# Fitting a minibinder to a DUF4442 protein

How can a small sheet of strands grip a largely helical surface where greasy side chains sit among histidines, glutamines and acids? Covering hydrocarbon is usually favorable, but each polar group taken out of water needs a new partner. A site on the DUF4442 domain-containing protein from Mariprofundus sp. NF posed this problem.

Target sequence: MPLKITDLPFNRFIGIDKRGENVGLTKHDRLLNHVGSLHAAALYGLAEAATGDWIIEHLMAHYPDALALAREGNIKYKRPAAEDCHAVVDVDQMAVEKCLSMLQRRGQGTLMISVQILSGDTLIATAAFKWWFSLK

Starting minibinder: DDSSSSSDLKDAKVTSVYVGKFRDRKGNPWYLVTVKLETSKGKEKVVFIVIKEDPSGKLKIKSITLPLN

Predicted starting complex, target first:
């Protein structure tokens, strides 16, 4: 059964959705911080989900028995998120080549995936997640 | 590129191709091409091909990878 990032229980709970090619998060009262903006943890969840979506679409979809786990995540918050957000993923070509080479040689690899969180055209946060992917 | 597992691929049939398009930091396109194969023994294999497009539009294969099962 194909895995969808929007079907994971936590992601469904906070309201992660797909907006065309991008993963998004709608502002809801349950996700607000003390000043009425989206909570930092919700933005972290959006960033993690977006990088996980890349792993699902480009790696896991082709290996149904594979395991993928986020090992590290970091986020830098630039501006309050007063409205809905979406994520734009960026992955380095050479990092992908290295990950695929490790998969060929050892059956596992790691991949750092970067993401920008935007509200409209406004940059809200930048993040990066290190994913571990294993064919076993 | 040749891989240590390439002997099973001699008579393999392509069953699907998926193409992901991306850009590098300079804005030049690159592609992750995922090819699903069925071997003569009925096993499915996945081959990843990384392709880069230079500014003139010429495509170059950067790597071909056949990960372990």
């Amino acid at each position: 059964m194909p895995l969808k990032i929007t079907d994971l229980p936590f992601n469904r709970f906070i309201g992660i959705d797909k907006r065309g090619e991008n993963v998004g998060l709608t502002k809801h009262d349950r996700l607000l911080n003390h000043v009425g903006s989206l909570h930092a943890a919700a933005l972290y969840g959006l960033a993690e989900a977006a990088t996980g979506d890349w792993i699902i679409e480009h790696l896991m979809a082709h290996y149904p028995d594979a395991l993928a786990l986020a090992r590290e995540g970091n986020i830098k918050y630039k501006r309050p998120a007063a409205e809905d957000c979406h994520a734009v993923v960026d992955v380095d070509q050479m990092a992908v080549e290295k990950c695929l080479s490790m998969l060929q040689r050892r059956g596992q690899g790691t991949l750092m995936i970067s993401v920008q969180i935007l509200s409209g055209d406004t940059l809200i946060a930048t993040a990066a997640f290190k994913w571990w992917f294993s064919l076993k | 590129d040749d891989s240590s597992s390439s002997s099973d691929l001699k008579d393999a049939k392509v069953t699907s191709v998926y193409v992901g398009k991306f850009r590098d930091r300079k804005g030049n396109p690159w592609y992750l091409v995922t090819v699903k194969l069925e071997t003569s023994k009925g096993k499915e294999k996945v081959v990843f091909i990384v392709i880069k497009e230079d500014p003139s539009g010429k495509l170059k294969i950067k790597s071909i990878t056949l990960p372990l099962n």

All structures and binding effects here were predicted by a model, and experiments might show otherwise. Each candidate was made from, and compared with, the best design so far, called the reference. Every edit was to the binder.

## Arginine 25 to lysine, lysine 36 to proline, serine 63 to lysine

Neither Arg25, in a loop, nor Lys36, on strand 2, touched the target steadily, while Ser63 on strand 4 grazed target Glu97. Together the edits were predicted to be advantageous, and this candidate became the reference.

The binder shifted, setting Pro36 against target His62 and its own Ile64 against target Leu100 and Gln104. Neither new lysine found a steady partner, so the benefit may have come from the reseating.

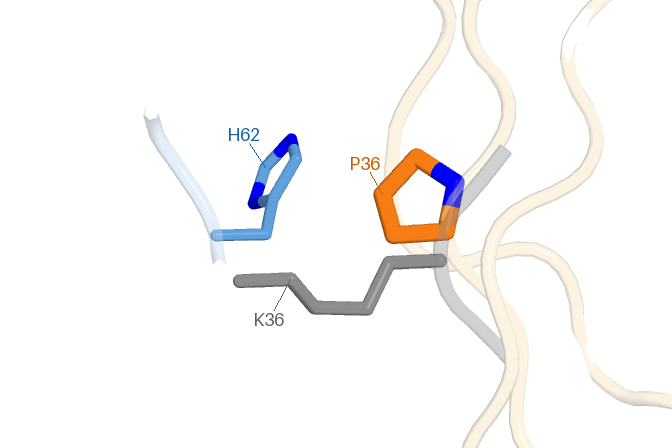
Lysine 36 to proline beside target His62, with the old side chain gray, the new one orange and the target blue. The close-ups each come from a single predicted structure, whose polar contacts are dashed; the text counts only contacts that most of the models share.

## Arginine 23 to lysine, valine 46 to leucine, phenylalanine 48 to tyrosine

Arg23 on strand 1 brushed target Asp90 and Val91. On strand 3, Val46 lay against target His62 and Tyr63, and Phe48 against target Leu59, Tyr63 and Leu100. The combination was predicted to be severely damaging.

No reliable binding arrangement emerged. Enlarging neighboring side chains together may have crowded the interface, though no edit was isolated.

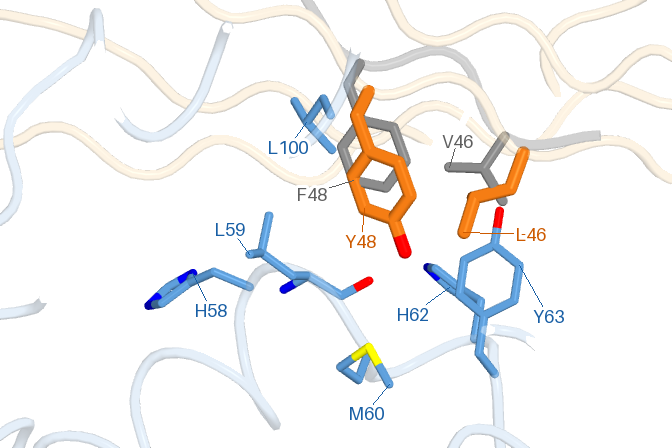
Phenylalanine 48 to tyrosine and valine 46 to leucine, overlaid on the earlier pose near target Leu59, His62, Tyr63 and Leu100.

## Valine 50 to leucine, threonine 65 to isoleucine

Val50 on strand 3 rested on target Gln93 and Glu97, and the backbone of Thr65 on strand 4 hydrogen-bonded to target Gln104. The modelled interface improved, and both edits were carried forward.

In a shifted pose, Leu50 met target Val96 and Glu97, while Ile65 kept the backbone bond and covered target Glu97 and Leu100. The added hydrocarbon probably suited this helix's nonpolar face.

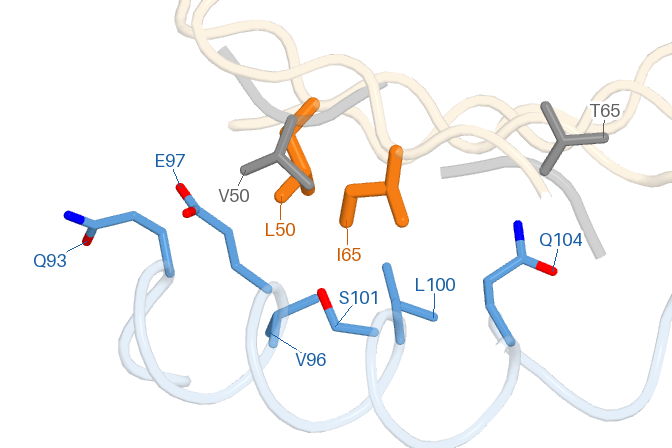
Valine 50 to leucine and threonine 65 to isoleucine along target Val96, Glu97, Leu100 and Gln104.

## Tyrosine 18 to phenylalanine, leucine 66 to methionine

Tyr18 on strand 1 leaned on target Ala61 and His62, and loop residue Leu66 scarcely reached target Gln104. These edits were predicted to diminish binding sharply.

Phe18 held only His62, Met66 remained peripheral, and binder Glu44 lost its hydrogen bond to His62. The tyrosine hydroxyl may have helped organize this corner.

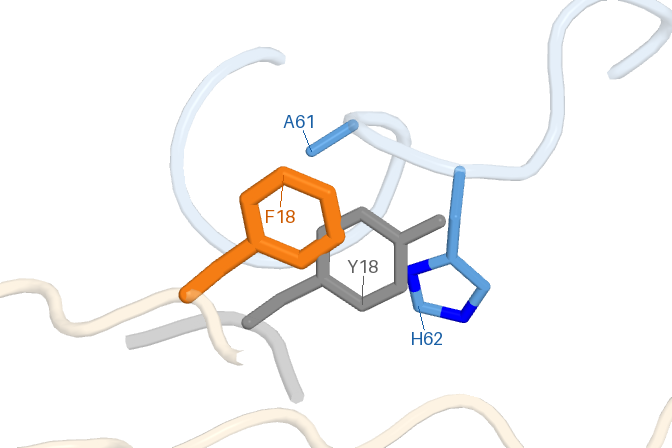
Tyrosine 18 to phenylalanine beside target Ala61 and His62.

## Lysine 63 to histidine, leucine 68 to phenylalanine

Binder Lys63 now lay against target Glu97, and Leu68, near the chain's end, against target Arg105. The pair of edits was predicted to destabilize the complex greatly.

Both replacements kept those partners, and Phe68 added target Gln104, but packing was lost at target His58, Ala61 and His62. The rings may have fitted locally at the expense of the site's other side.

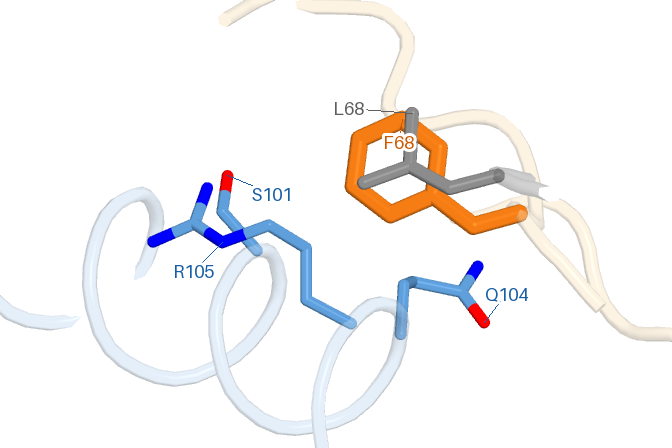
Leucine 68 to phenylalanine near target Ser101, Gln104 and Arg105.

## Tyrosine 18 to phenylalanine, glutamate 44 to aspartate, leucine 50 to alanine

Tyr18 touched target Ala61 and His62, Glu44 on strand 3 hydrogen-bonded to that histidine, and Leu50 covered target Val96 and Glu97. The modelled interface deteriorated badly.

The binder could not be placed with confidence. Every edit trimmed a contacting side chain, plausibly loosening both sides of the site at once.

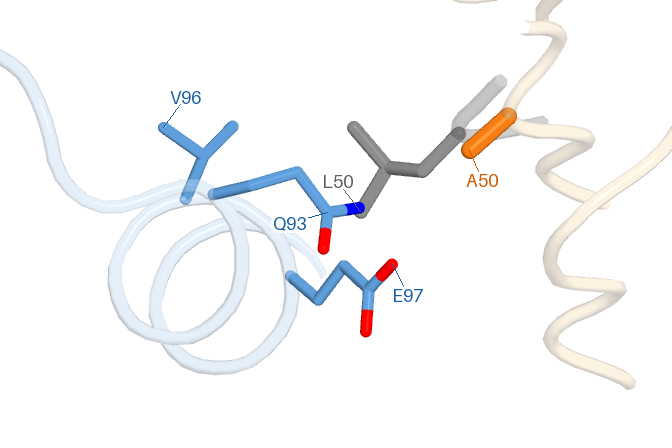
Leucine 50 to alanine opposite target Gln93, Val96 and Glu97.

## Arginine 23 to lysine, leucine 32 to tyrosine

Arg23 shared a backbone-to-backbone hydrogen bond with target Val91, while Leu32 on strand 2 bridged target His58 and Leu100. The changes were predicted to be highly damaging.

The pose became uncertain. Tyrosine may have been too bulky for the space between the helices, although the lysine could have contributed.

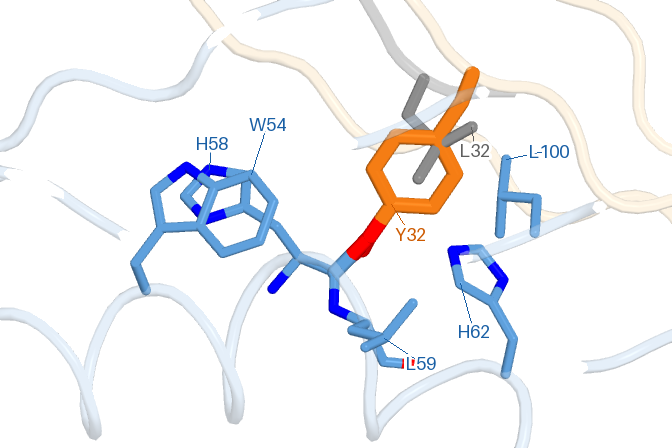
Leucine 32 to tyrosine among target Trp54, His58, Leu59 and Leu100.

## Aspartate 24 to phenylalanine, proline 67 to serine

Asp24 on strand 1 skimmed target Asp90, Val91 and Gln93, and loop residue Pro67 grazed target Gln104. Replacing them was predicted to diminish binding greatly.

No dependable pose remained, which such faint contacts did not explain. The original residues may have supported the binder's own shape.

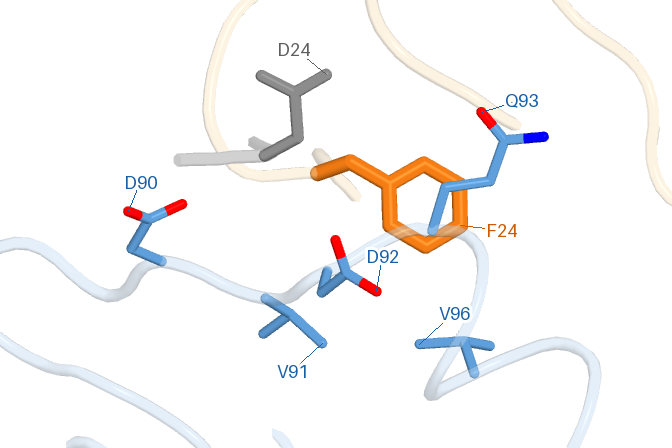
Aspartate 24 to phenylalanine near target Asp90, Val91 and Gln93.

## Arginine 23 to methionine, leucine 32 to serine

In the reference, Arg23 bonded through its backbone to target Val91, and Leu32 contacted target His58 and Leu100. These substitutions were predicted to destabilize the complex severely.

The binder's position was left unresolved. Serine perhaps offered too little reach toward either helix, but its effect could not be separated from methionine's.

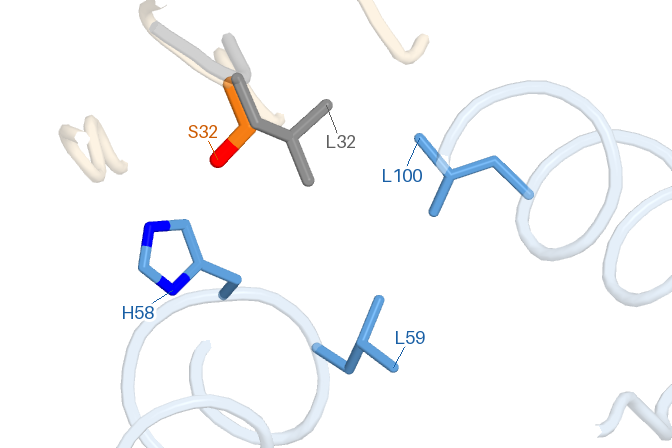
Leucine 32 to serine facing target His58, Leu59 and Leu100.

## Tyrosine 18 to tryptophan, phenylalanine 48 to valine, lysine 63 to glutamine

Tyr18 met target Ala61 and His62, Phe48 spanned target Tyr63, Leu100 and Gln104, and binder Lys63 touched target Glu97. The modelled interface deteriorated steeply.

There was no trustworthy pose to inspect. Replacing a broad ring with valine could have left a hollow, though the other edits may have mattered too.

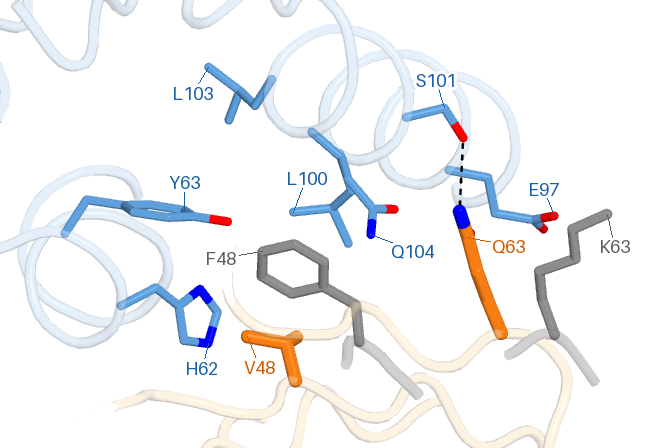
Phenylalanine 48 to valine and lysine 63 to glutamine, with target Tyr63, Glu97, Leu100 and Gln104.

## Phenylalanine 22 to leucine, phenylalanine 48 to leucine, lysine 63 to glutamate

Phe22 on strand 1 nestled among target Trp54, His58, Val91 and Val96. Phe48 covered target Tyr63, Leu100 and Gln104, and binder Lys63 met target Glu97. This set was predicted to be very damaging.

As the binder moved, Leu22 traded target His58 for Gln93, Leu48 retained only target Leu100, and Glu63 sat near target Glu97. Reduced packing and repulsion between the acids probably combined.

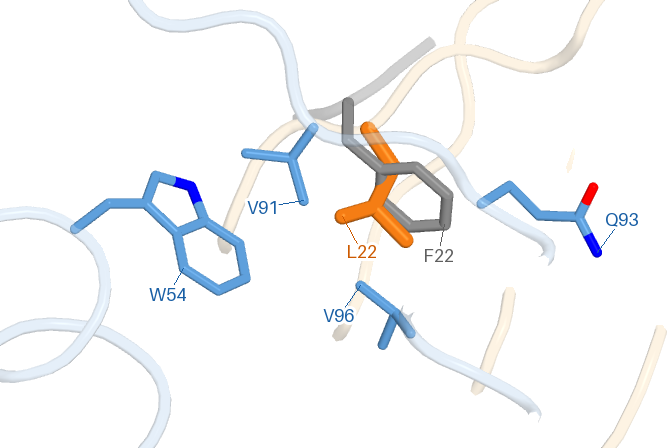
Phenylalanine 22 to leucine near target Trp54, Val91, Gln93 and Val96, with the old binder overlaid on the new pose.

## Leucine 32 to aspartate

Leu32 lay between target His58 and Leu100. The edit was predicted to be tolerated, with essentially no change in binding, and the reference kept its leucine.

Asp32 gave up Leu100 but touched and hydrogen-bonded to His58, while binder Lys63 formed a salt bridge with target Glu97. New polar interactions apparently offset the lost contacts.

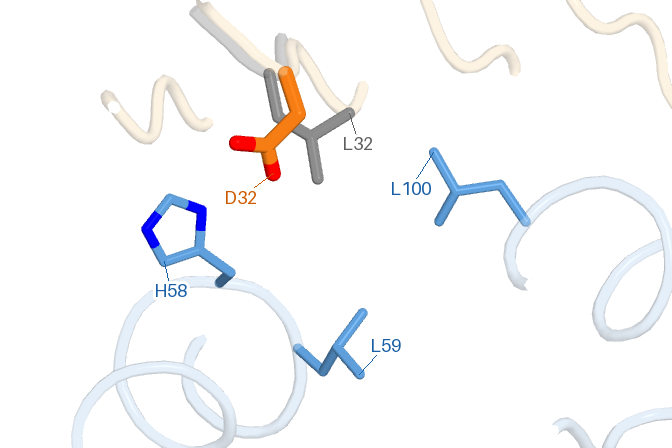
Leucine 32 to aspartate beside target His58, Leu59 and Leu100.

## Phenylalanine 48 to tyrosine

Phe48 rested against target Tyr63, Leu100 and Gln104. Adding a hydroxyl was predicted to boost binding, making this candidate the reference.

Tyr48 kept target Leu100 and Gln104 but left Tyr63, and binder Glu44 gained packing against target His62. These contacts did not clearly explain the gain. The same edit had appeared in the second candidate, so its companions or the earlier pose probably mattered there.

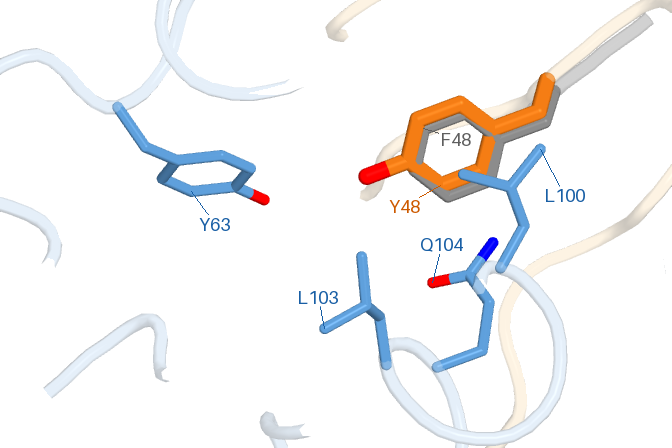
Phenylalanine 48 to tyrosine among target Tyr63, Leu100, Leu103 and Gln104.

## Tyrosine 18 to valine, arginine 23 to tyrosine, isoleucine 65 to tyrosine

Tyr18 contacted target Ala61 and His62, and Arg23 bonded to target Val91. Ile65 covered target Glu97 and Leu100, its backbone bonding to Gln104. The edits were predicted to destabilize the complex substantially.

Val18 and Tyr23 hardly reached the target, and Tyr65 lay on target Leu100, Ser101 and Gln104 without the backbone bond. Binder Phe22 also lost target Trp54 and His58, suggesting that strand 1 had loosened.

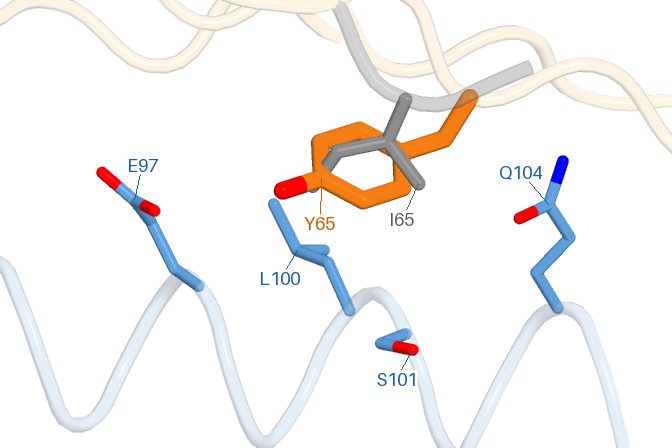
Isoleucine 65 to tyrosine along target Glu97, Leu100, Ser101 and Gln104.

## Tyrosine 18 to arginine, aspartate 24 to arginine, proline 67 to threonine

Tyr18 sat on target Ala61 and His62. Asp24 only brushed target Asp90, Val91 and Gln93, as Pro67 did target Gln104. Here the modelled interface deteriorated greatly.

Arg18 formed a salt bridge with target Glu57, Arg24 did so with target Asp90 and Asp92, and Thr67 hydrogen-bonded to target Tyr63. However, the binder shifted, and its Phe22 left target Val91 and Val96. The charge pairs, competing with water, probably could not repay that loss.

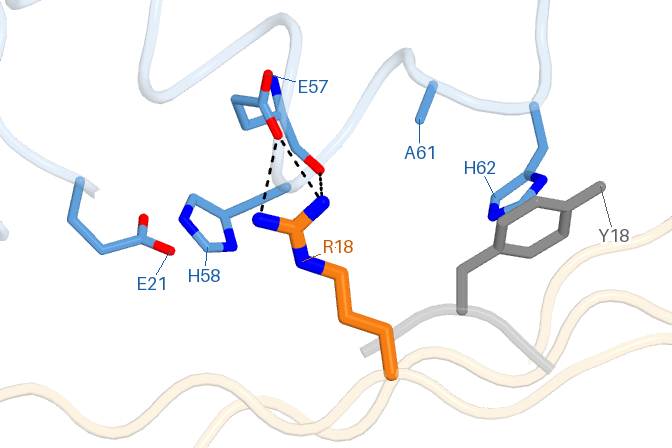
Tyrosine 18 to arginine near target Glu57, His58, Ala61 and His62.

## Isoleucine 65 to serine

Ile65 lay across target Glu97 and Leu100 and bonded through its backbone to target Gln104. This edit alone was predicted to diminish binding drastically.

No convincing pose was found. Serine has the same backbone groups, so the missing hydrocarbon was the likely cause.

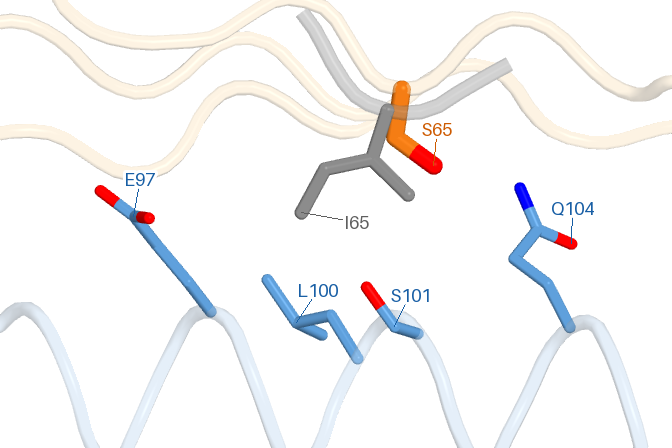
Isoleucine 65 to serine, overlaid on the earlier pose beside target Glu97, Leu100 and Gln104.

## Phenylalanine 22 to asparagine, leucine 68 to glutamate

Phe22 sat among target Trp54, His58, Val91 and Val96, and Leu68 touched target Arg105. The edits were predicted to be damaging.

Asn22 hydrogen-bonded to target Trp54 and His58 but missed the valines, while Glu68 stayed against Arg105. Binder Arg23 lost its backbone bond too. Polar bonds seemingly replaced only part of what the ring had provided.

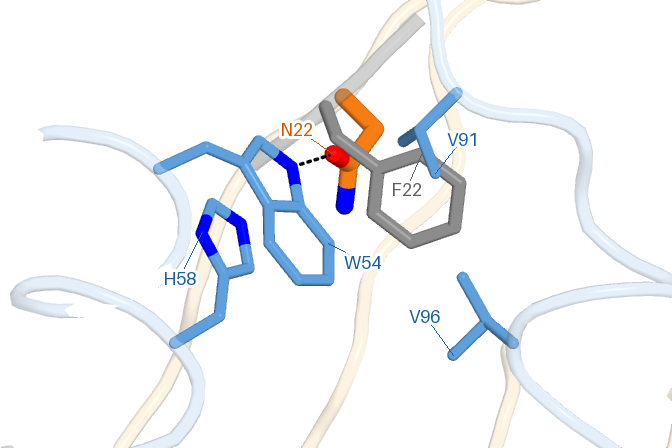
Phenylalanine 22 to asparagine among target Trp54, His58, Val91 and Val96.

## Arginine 23 to lysine, glutamate 44 to aspartate

Arg23 paired with the backbone of target Val91, and Glu44 both touched and hydrogen-bonded to target His62. These charge-preserving edits were predicted to destabilize the complex.

Lys23 kept the backbone bond, but Asp44 had no lasting target contact. The shorter acid probably could not reach the histidine, though the lysine's share was unknown.

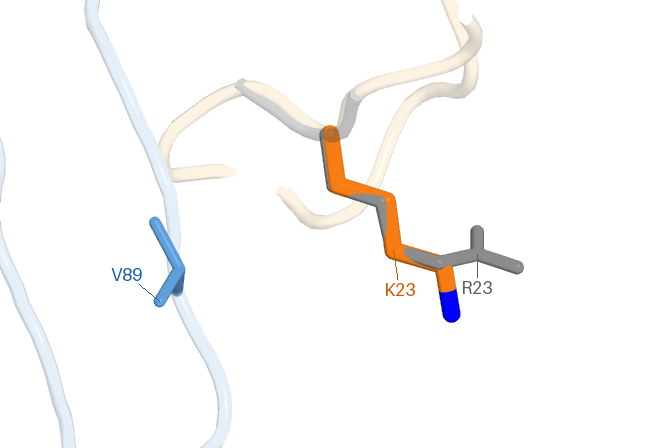
Arginine 23 to lysine near target Val89.

## The final design and what the predictions favor

The best design was the candidate made by editing phenylalanine 48 to tyrosine alone: DDSSSSSDLKDAKVTSVYVGKFRDKKGNPWYLVTVPLETSKGKEKVVYILIKEDPSGKLKIKKIILPLN

It also carried the earlier edits that gave the binder Lys25, Pro36, Leu50, Lys63 and Ile65. Together the changes were predicted to boost binding greatly over the start, and the modelled interface was confident. In it, Lys25 formed a salt bridge with target Asp90 and a hydrogen bond with target Ser114.

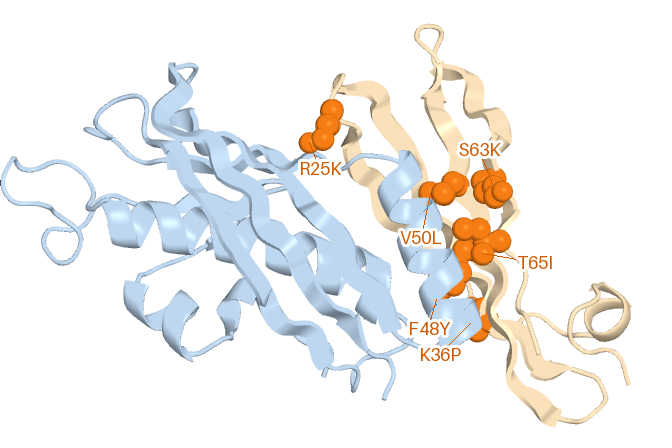
The final complex, with the target pale blue, the binder pale orange and side chains that differ from the start as orange spheres.

The predictions favor nonpolar cover for the target helix bearing Val96, Leu100 and Gln104, supplied by leucine at binder position 50, tyrosine at 48 and isoleucine at 65. Single edits supported the last two choices. Binder position 32 is more flexible, accepting leucine or an aspartate that bonds to target His58.

On the less certain evidence of combined edits, they favor phenylalanine at binder position 22, reaching from target Trp54 and His58 to Val91 and Val96. Around target His62, they favor binder Tyr18, Pro36 and the full length of Glu44. Hydrogen bonds from the binder's backbone to target His58, Val91 and Gln104 also appear worth preserving.

They argue against shrinking the binder's main packing residues, putting a bulky ring at its position 32, placing an acid beside target Glu97, or gaining salt bridges at the cost of the nonpolar fit.